Researcher: The target is a bacterial putative pre-16S rRNA nuclease, with this sequence: MKGRVLAVDYGSRRIGLALSDPTGTATEPLPTVERRGDDQAAREVAEVARQRGARTVVVGLPLRLDGTEGPQAQAARRFALRLEQYAGVPVRLWDERLTSVQAERLLVDGGIRRARRRLLRDQLSAALLLRSFLEAQPDP

The starting binder is this nanobody: EVQLVESGGGLVQAGGSLRLFCAASGFTVRGEFMAWLRQAPGKRREWVALIIGVRTTHYADSVKDRFTISRDNAKNTVSLQMNSLKPEDTAIYFCARIGYNGFDLWGQGTQVTVSS

The two are predicted to dock like this:
């Protein structure tokens, strides 16, 4: 993948973000965006993409286990369409079944308090989404 | 071939320090999500430290402020600095990579024994 990729883990209250380096070999979680509405959140995420020099944005599509779209996946898809209006770079959807559940399972074993666990889960979910996307891409 | 090899374990007195190393081969640790986990006798394996980006780290509450995970990209290693060790830190310590579906690569482990 050529250039930085910004991963977006859409949520009803908070949007998780992670950013790759230009070569696509390293990732870093970014601060979450508070969602007060999809238009406000899309504008803020697009600004993050611009400020951080992202060449591609990927939005997670939280499909059901059988591969179908539920309400969360439909909401993520609608958000991706809104984001595309502001981003100025390609916006892609990426299949991320179970990412939040897997992140939560990893964190429970460490005995982390519930409030701190929620923040770390959001960071981990966005970072796992980004790595999954990057690993599936051909080398530049 | 892809593998992780831990080293640096041993016997140490309570209150002492020890540094564990995890050498990776077949892939680069840069940008990988890496963890240290431990398993005490009769207990299930638990993670103690995560590194999920260039500088984003997290710790289990039981080791917070005593343990530090770090990455050395030039040597392709991840390390765990363990300070103020307690007998309850006695365990086999494992280095692992966090993949899409959980921990997808494990080392063989290194024993840490903390005596009082």
């Amino acid at each position: 993948m050529k250039g930085r990729v910004l991963a977006v883990d859409y949520g009803s209250r908070r949007i998780g973000l992670a950013l790759s380096d230009p070569t696509g070999t390293a990732t870093e979680p970014l601060p979450t965006v508070e969602r007060r509405g999809d238009d406000q959140a899309a504008r803020e995420v697009a600004e993050v993409a611009r400020q951080r020099g992202a060449r591609t944005v990927v939005v997670g599509l939280p499909l059901r286990l059988d591969g179908t779209e539920g309400p969360q996946a439909q909401a993520a898809r609608r958000f991706a369409l809104r984001l595309e209006q502001y981003a100025g770079v390609p916006v892609r959807l990426w299949d991320e079944r179970l990412t939040s559940v897997q992140a939560e399972r990893l964190l429970v074993d460490g005995g982390i308090r519930r409030a701190r666990r929620r923040l770390l889960r959001d960071q981990l979910s966005a970072a796992l989404l980004l790595r999954s996307f990057l690993e599936a891409q051909p080398d530049p | 071939e892809v593998q992780l090899v831990e080293s640096g374990g041993g016997l140490v007195q309570a209150g002492g320090s020890l540094r564990l190393f995890c050498a990776a081969s077949g892939f680069t640790v840069r940008g990988e999500f890496m963890a240290w986990l431990r398993q005490a006798p009769g207990k299930r394996r638990e993670w103690v430290a995560l590194i999920i980006g260039v500088r984003t780290t997290h710790y289990a509450d039981s080791v917070k402020d005593r343990f530090t995970i770090s990455r050395d990209n030039a040597k392709n290693t991840v390390s765990l600095q363990m300070n103020s060790l307690k007998p309850e830190d006695t365990a086999i310590y494992f280095c692992a990579r966090i993949g899409y579906n959980g921990f997808d690569l494990w080392g063989q482990g290194t024993q840490v024994t903390v005596s009082s």

Where do they meet?

Modeller: The site spans target helices carrying Gln102, Leu106 and the stretch from Arg116 to Glu135, a strand from Thr27 to Pro29, and nearby loops. The binder's CDR2 lies along the strand, while CDR1, CDR3 and framework residues such as Trp47 meet the helices and loops. Numbering is sequential along each chain, with no antibody scheme. All structures and binding effects here are computed, not measured. Each design is compared with the template, the best design so far.

Researcher: What does G99Y do? The binder's Gly99, in CDR3, only grazes the target's Leu128 and Arg131.

Modeller: It ranks worse, and no reliable binding pose emerges. The loop may need glycine's flexibility here, or lack room for a ring.

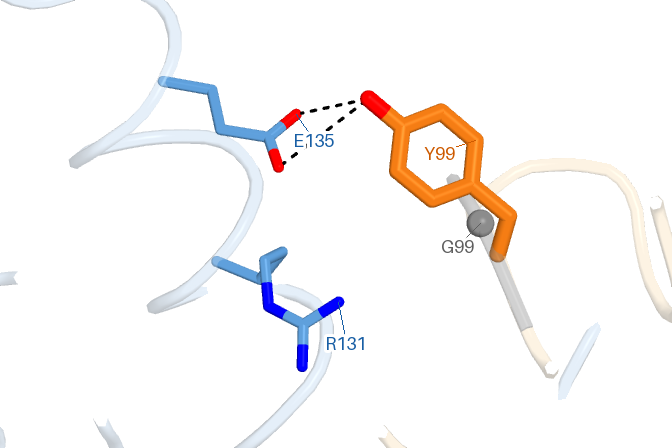
G99Y near target Arg131 and Glu135, with the old side chain gray, the new one orange and target residues blue. Here and below, any dashes link polar atoms that lie close in one sampled model; some don't hold up in repeat predictions, and the text doesn't count them.

Researcher: Next door is Y100R. Tyr100 hydrogen-bonds to the backbone of target Arg97 and rests against Ser132.

Modeller: That is expected to help, and it becomes the template. Arg100 forms a salt bridge with target Glu135, while binder Trp47 and Leu50 gain packing on target Leu120. The charge pairing plausibly contributes, as may the closer fit elsewhere.

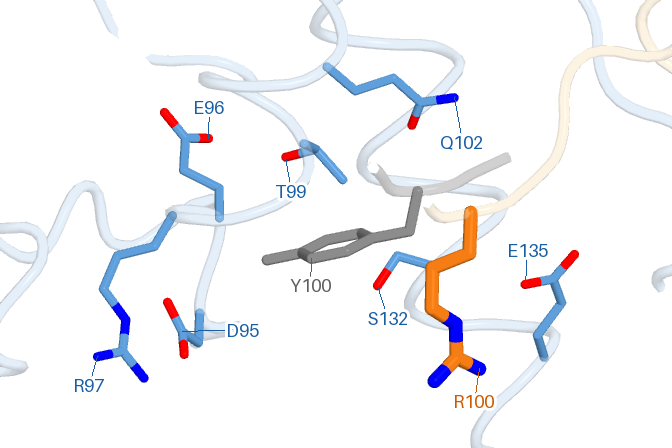
Y100R with target Arg97, Ser132 and Glu135.

Researcher: How about R55K with R100V? In CDR2, Arg55 makes a backbone hydrogen bond to target Glu28, and Arg100 has that salt bridge.

Modeller: The pair ranks far better and is carried forward. Lys55 hardly meets Glu28, but Val100 packs against target Thr99, Arg131 and Ser132. Binder Trp47 gains target Leu106, His58 gains target Leu119, and Gly102 makes a backbone hydrogen bond to target Gln102. So the salt bridge is dispensable. A compact nonpolar side chain may seat CDR3 more closely, though neither substitution can take the credit alone.

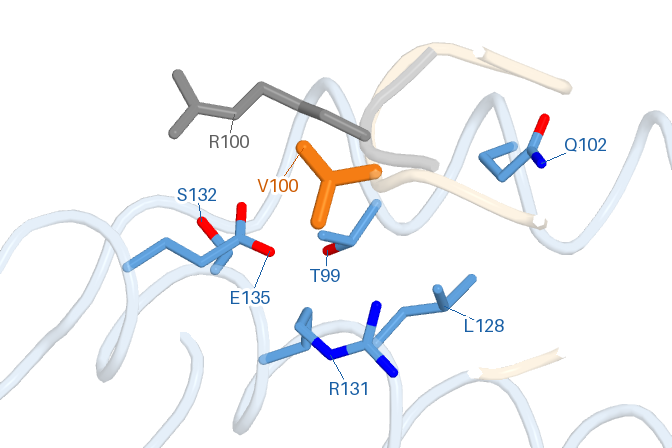
R100V with target Thr99, Arg131, Ser132 and Glu135.

Researcher: And L50F with I98F? Leu50 in CDR2 brushes target Leu120, and Ile98 in CDR3 has a backbone hydrogen bond to target Arg131.

Modeller: Together they are expected to hurt badly, and the complex cannot be placed with confidence. Either ring might crowd the interface or disturb the nanobody's own packing.

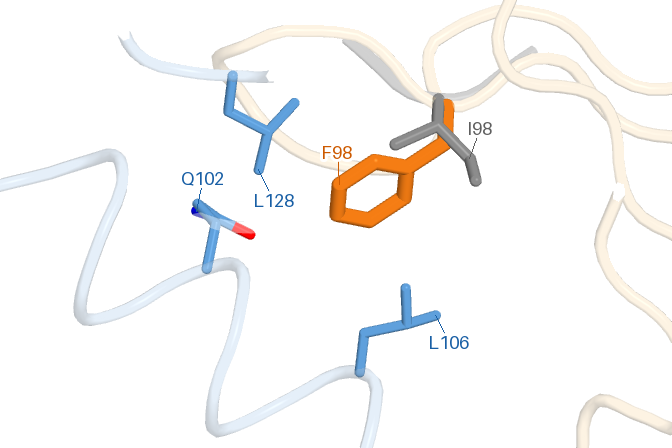
I98F with target Gln102, Leu106 and Leu128.

Researcher: What about G102S, at the CDR3 glycine whose backbone bonds to target Gln102?

Modeller: It ranks far worse, with no dependable pose. Serine is small, but glycine can adopt backbone angles that other residues resist, and this turn may rely on them.

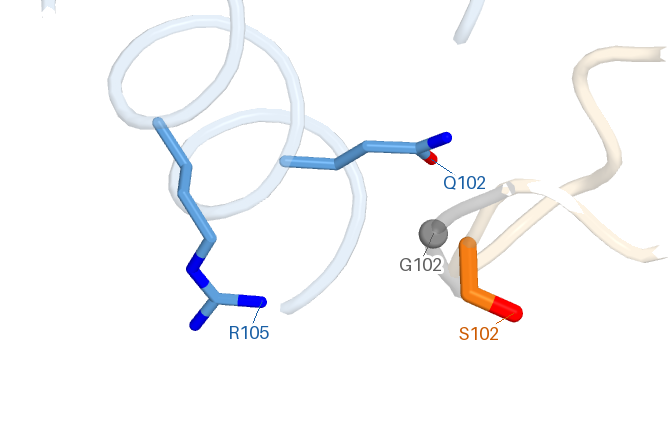
G102S with target Gln102 and Arg105.

Researcher: Take I52T with V100I. Ile52 in CDR2 packs on target Pro29, Gln123 and Leu124, and Val100 on target Thr99, Arg131 and Ser132.

Modeller: This design ranks much worse, and its pose is uncertain. Threonine shortens the side chain and brings a hydroxyl to a largely nonpolar patch, which could be costly. The pairing leaves the effect of Ile100 unknown.

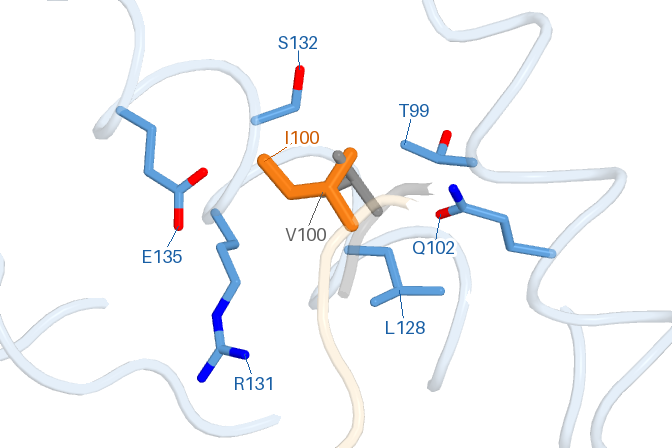
V100I with target Thr99, Arg131 and Ser132.

Researcher: How do G53H and F103Y fare? Gly53 in CDR2 skims the target strand from Thr27 to Pro29, and Phe103 in CDR3 lies against target Leu106.

Modeller: They are expected to hurt greatly, leaving no trustworthy pose. Histidine may not fit beside the strand, or tyrosine's hydroxyl may sit poorly near the leucine.

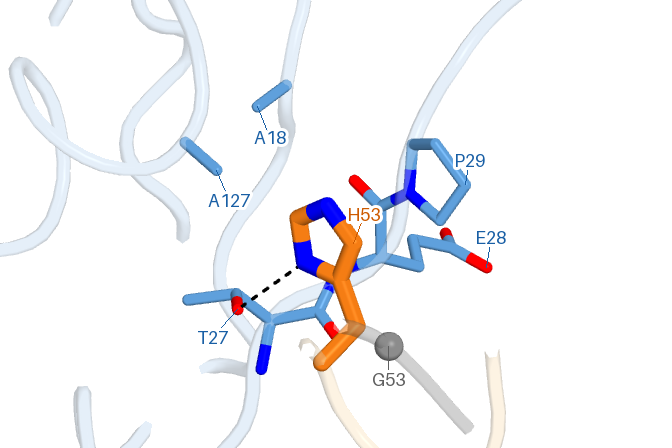
G53H with target Thr27, Glu28 and Pro29.

Researcher: And G53I alone, at that same light contact with the strand?

Modeller: It ranks far worse, again without a settled pose. Here position 53 is isolated. The neighbouring binder backbone hydrogen-bonds to target Glu28, and a bulky side chain probably obstructs that close approach or distorts the turn.

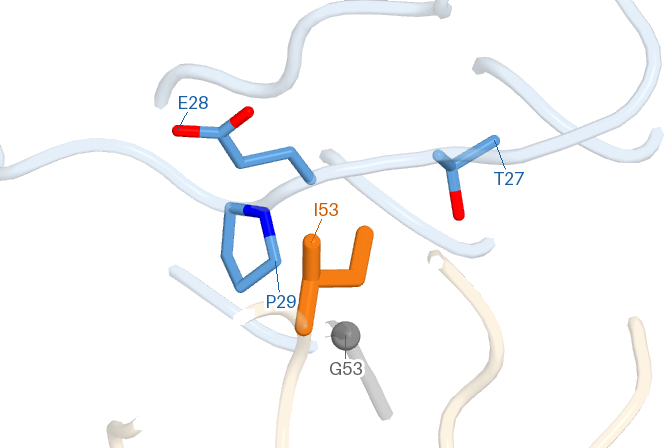
G53I with target Thr27, Glu28 and Pro29.

Researcher: What happens with N101D? In the template, this CDR3 asparagine only just reaches target Leu98 and Gln102.

Modeller: The substitution is expected to hurt a great deal. Asp101 still grazes Gln102, but binder Trp47 loses its packing on target Leu106 and Asp109, and Ile52 loses target Gln123. The shape hardly changes, so the negative charge or the loss of a hydrogen-bond donor may shift the binder. The local contacts don't say which.

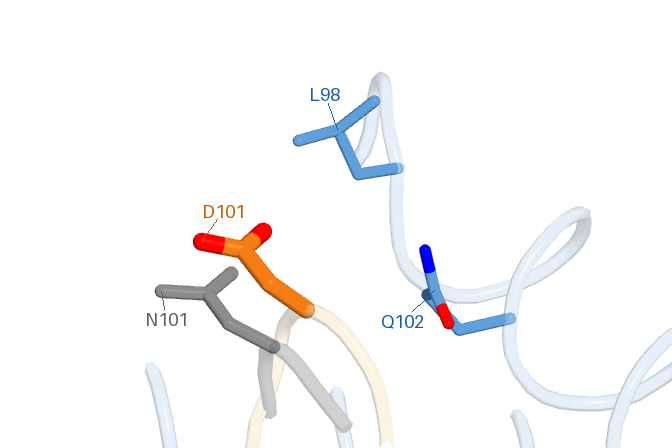
N101D with target Leu98 and Gln102.

Researcher: Consider L50R, where the binder's leucine makes slight contact with target Leu120.

Modeller: That ranks far worse and yields no convincing pose. Position 50 faces the target's Leu106, Leu120 and Leu124, where a long, charged side chain would probably be cramped and poorly solvated.

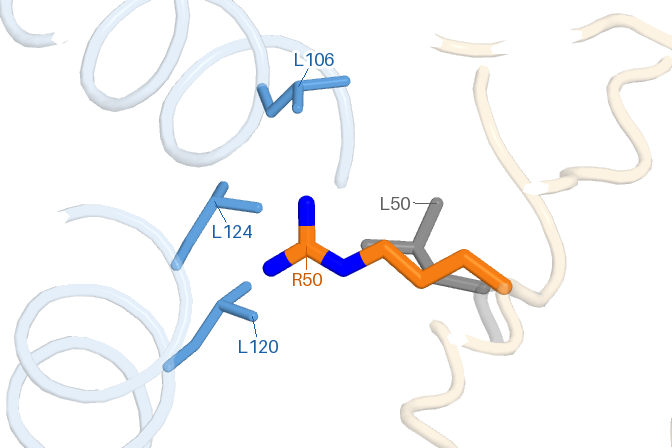
L50R laid onto the earlier design's pose, with target Leu106, Leu120 and Leu124.

Researcher: What of K55N? Lys55 has only a glancing contact with target Glu28.

Modeller: It ranks worse. Asn55 makes a backbone hydrogen bond to Glu28, but binder Ile52 loses target Gln123, Gly99 loses a backbone bond to target Gln102, and Val100 loses target Thr99. Those losses may outweigh the local gain, and a positive charge near the glutamate may also be useful.

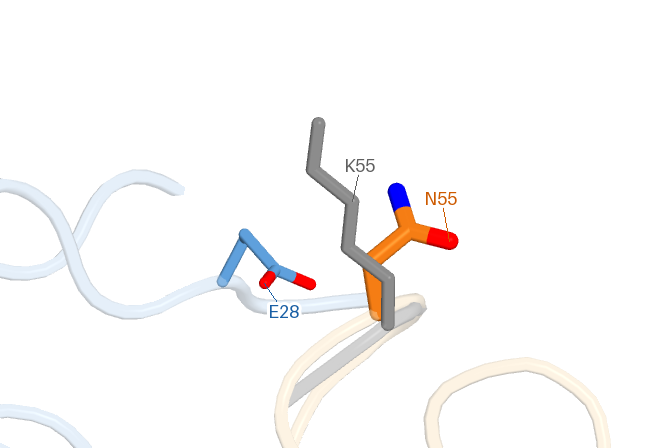
K55N with target Glu28.

Researcher: And F103L, replacing the ring that packs on target Leu106?

Modeller: It is expected to hurt severely. Leu103 keeps that contact and binder Ile98 joins it, but Trp47 loses its hydrogen bond to the Leu106 backbone and its packing on target Leu106 and Asp109. Binder Lys64 also comes close to the like-charged target Arg116. The ring seems to support the fit of this whole region.

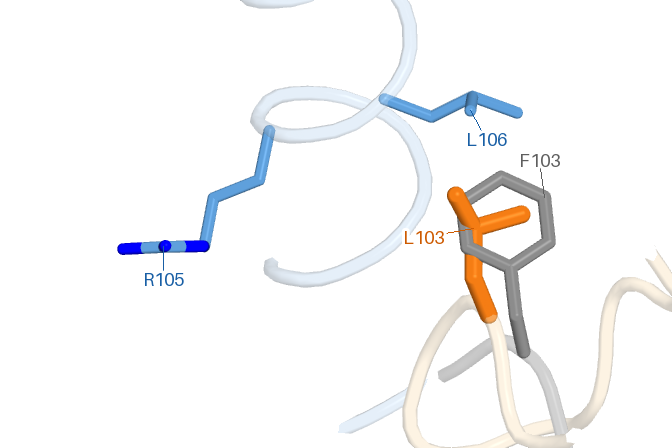
F103L with target Arg105 and Leu106.

Researcher: Suppose F33L comes with I52F. Phe33 in CDR1 covers target Ala127, Leu128 and Arg131, while Ile52 meets target Pro29, Gln123 and Leu124.

Modeller: The combination ranks far worse. Leu33 retains only Ala127, which Phe52 now reaches alongside the isoleucine's former partners. Binder Val54 and Thr56 lose hydrogen bonds to target Glu28, and Trp47 loses packing on target Leu106. Moving the ring may uncover the helix and push CDR2 off the strand, though the two effects can't be separated.

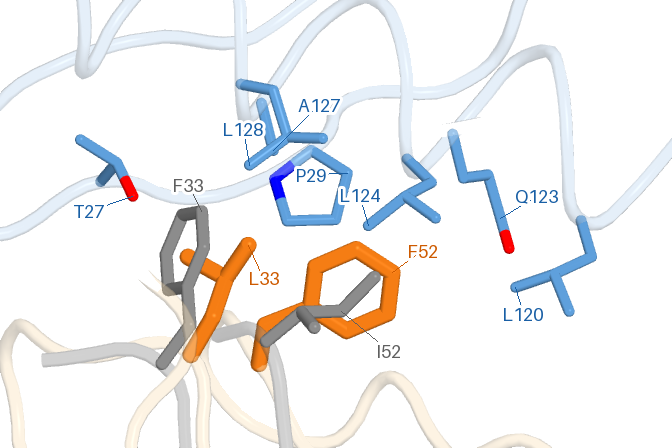
I52F and F33L with target Pro29, Gln123, Leu124, Ala127 and Leu128.

Researcher: What does Y59S do? Tyr59 in CDR2 hydrogen-bonds through its backbone to target Arg116.

Modeller: It ranks better and becomes the template. Ser59 keeps that bond, and binder Val54 gains a backbone-to-backbone hydrogen bond with target Thr27. Binder Lys64 stops packing on Arg116 and lies near target Arg113, another positive charge. Removing the ring may let CDR2 settle along the strand, but the link is indirect.

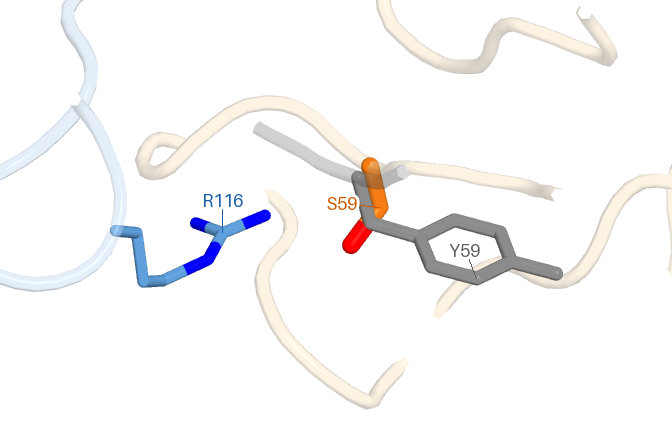
Y59S with target Arg116.

Researcher: How about I52V, at the isoleucine touching target Pro29, Gln123 and Leu124?

Modeller: That is expected to hurt substantially. Val52 holds Pro29 and Leu124 but misses Gln123, and the design suffers even though binder Lys64 no longer sits close to target Arg113. Isoleucine's extra carbon apparently helps fill the space between strand and helix, which also fits the earlier design containing threonine.

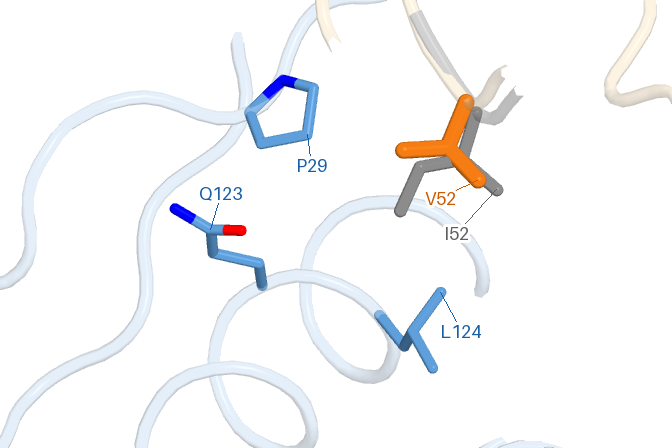
I52V with target Pro29, Gln123 and Leu124.

Researcher: And F33N with T56N? Phe33 now packs on target Ala127 and Leu128. Thr56 in CDR2 hydrogen-bonds to target Glu28 and rests on Pro29.

Modeller: They rank far worse, with no credible pose. Both put a polar amide where carbon packs against a nonpolar surface, so either could be responsible.

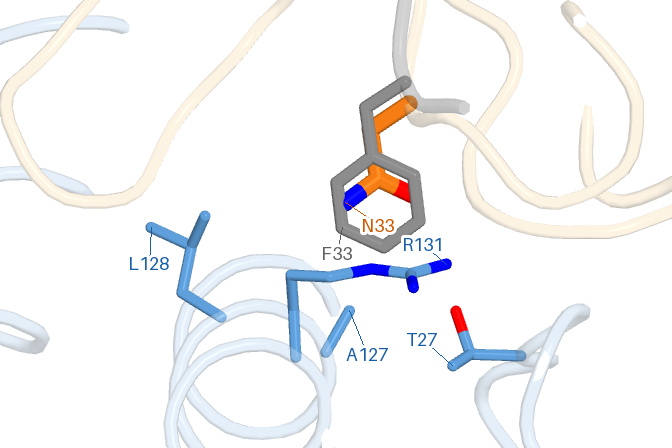
F33N with target Ala127, Leu128 and Arg131.

Researcher: What about L50K with G53L? Leu50 has no consistent target contact in this template, and Gly53 skims the target strand.

Modeller: The pair is expected to hurt heavily, and the pose is unresolved. That agrees with L50R and G53I: a charge among the target's leucines and bulk beside its strand are both plausible causes.

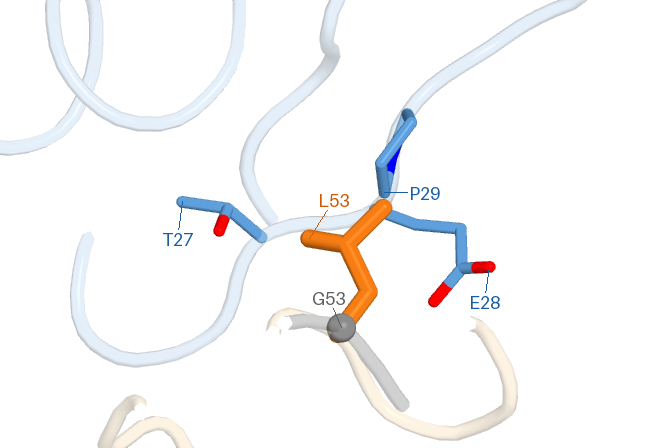
G53L laid onto the earlier design's pose, with target Thr27, Glu28 and Pro29.

Researcher: How does R30Y with V100I fare? Arg30 in CDR1 has a salt bridge to target Asp21 and a hydrogen bond to Thr25. Val100 packs on target Thr99 and Ser132.

Modeller: This ranks better and is kept. Tyr30 lies against target Thr25 and Ala26, and Ile100 reaches target Arg131 as well as Thr99 and Ser132. Added packing may more than repay the lost salt bridge, though the credit can't be divided. Since Ile100 is tolerated here, I52T looks the likelier problem in their earlier pairing.

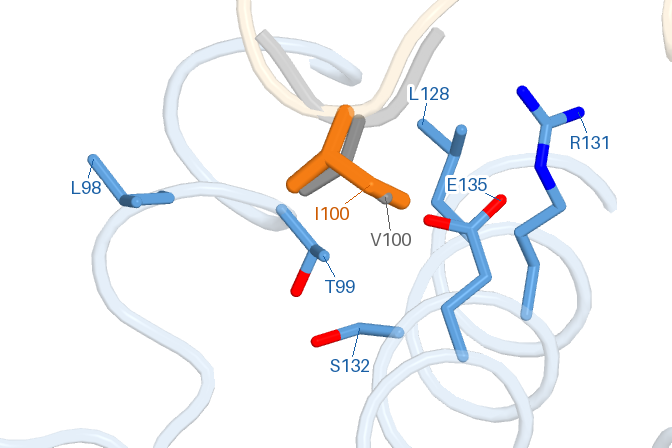
V100I with target Thr99, Arg131 and Ser132.

Researcher: Which design is best overall?

Modeller: That one, carrying R30Y, R55K, Y59S and Y100I relative to the start. It ranks far better than the starting nanobody and has a confidently predicted interface. Its sequence is: EVQLVESGGGLVQAGGSLRLFCAASGFTVYGEFMAWLRQAPGKRREWVALIIGVKTTHSADSVKDRFTISRDNAKNTVSLQMNSLKPEDTAIYFCARIGINGFDLWGQGTQVTVSS

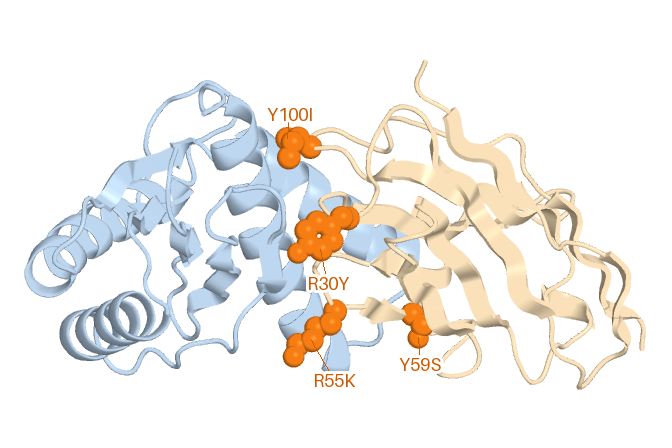
The whole final complex, with the target pale blue, the binder pale orange and side chains that differ from the start as orange spheres.

Researcher: So what does this target want from a binder?

Modeller: The predictions favor close nonpolar packing on the target's helices: binder Ile52 against Gln123 and Leu124, Phe103 against Leu106, Phe33 over Ala127 and Leu128, and valine or isoleucine at binder position 100 beside Thr99 and Ser132. The evidence for positions 33 and 100 comes from paired substitutions, as does that for Tyr30 and Lys55 over arginine. Binder Trp47 is never varied, but several poorer designs lose its contacts around target Leu106.

They also favor binder residues 54 to 56 hydrogen-bonding along target Thr27 and Glu28, with serine at binder position 59. The best design has salt bridges from binder Glu32 to target Arg131 and from binder Asp61 to target Arg113 and Arg116, though no substitution tests them.

On the binder, the predictions argue against replacing the glycines at 53, 99 and 102, shrinking Ile52 or Phe103, and putting a positive charge at 50, asparagine at 55 or aspartate at 101, even where the existing residue hardly meets the target.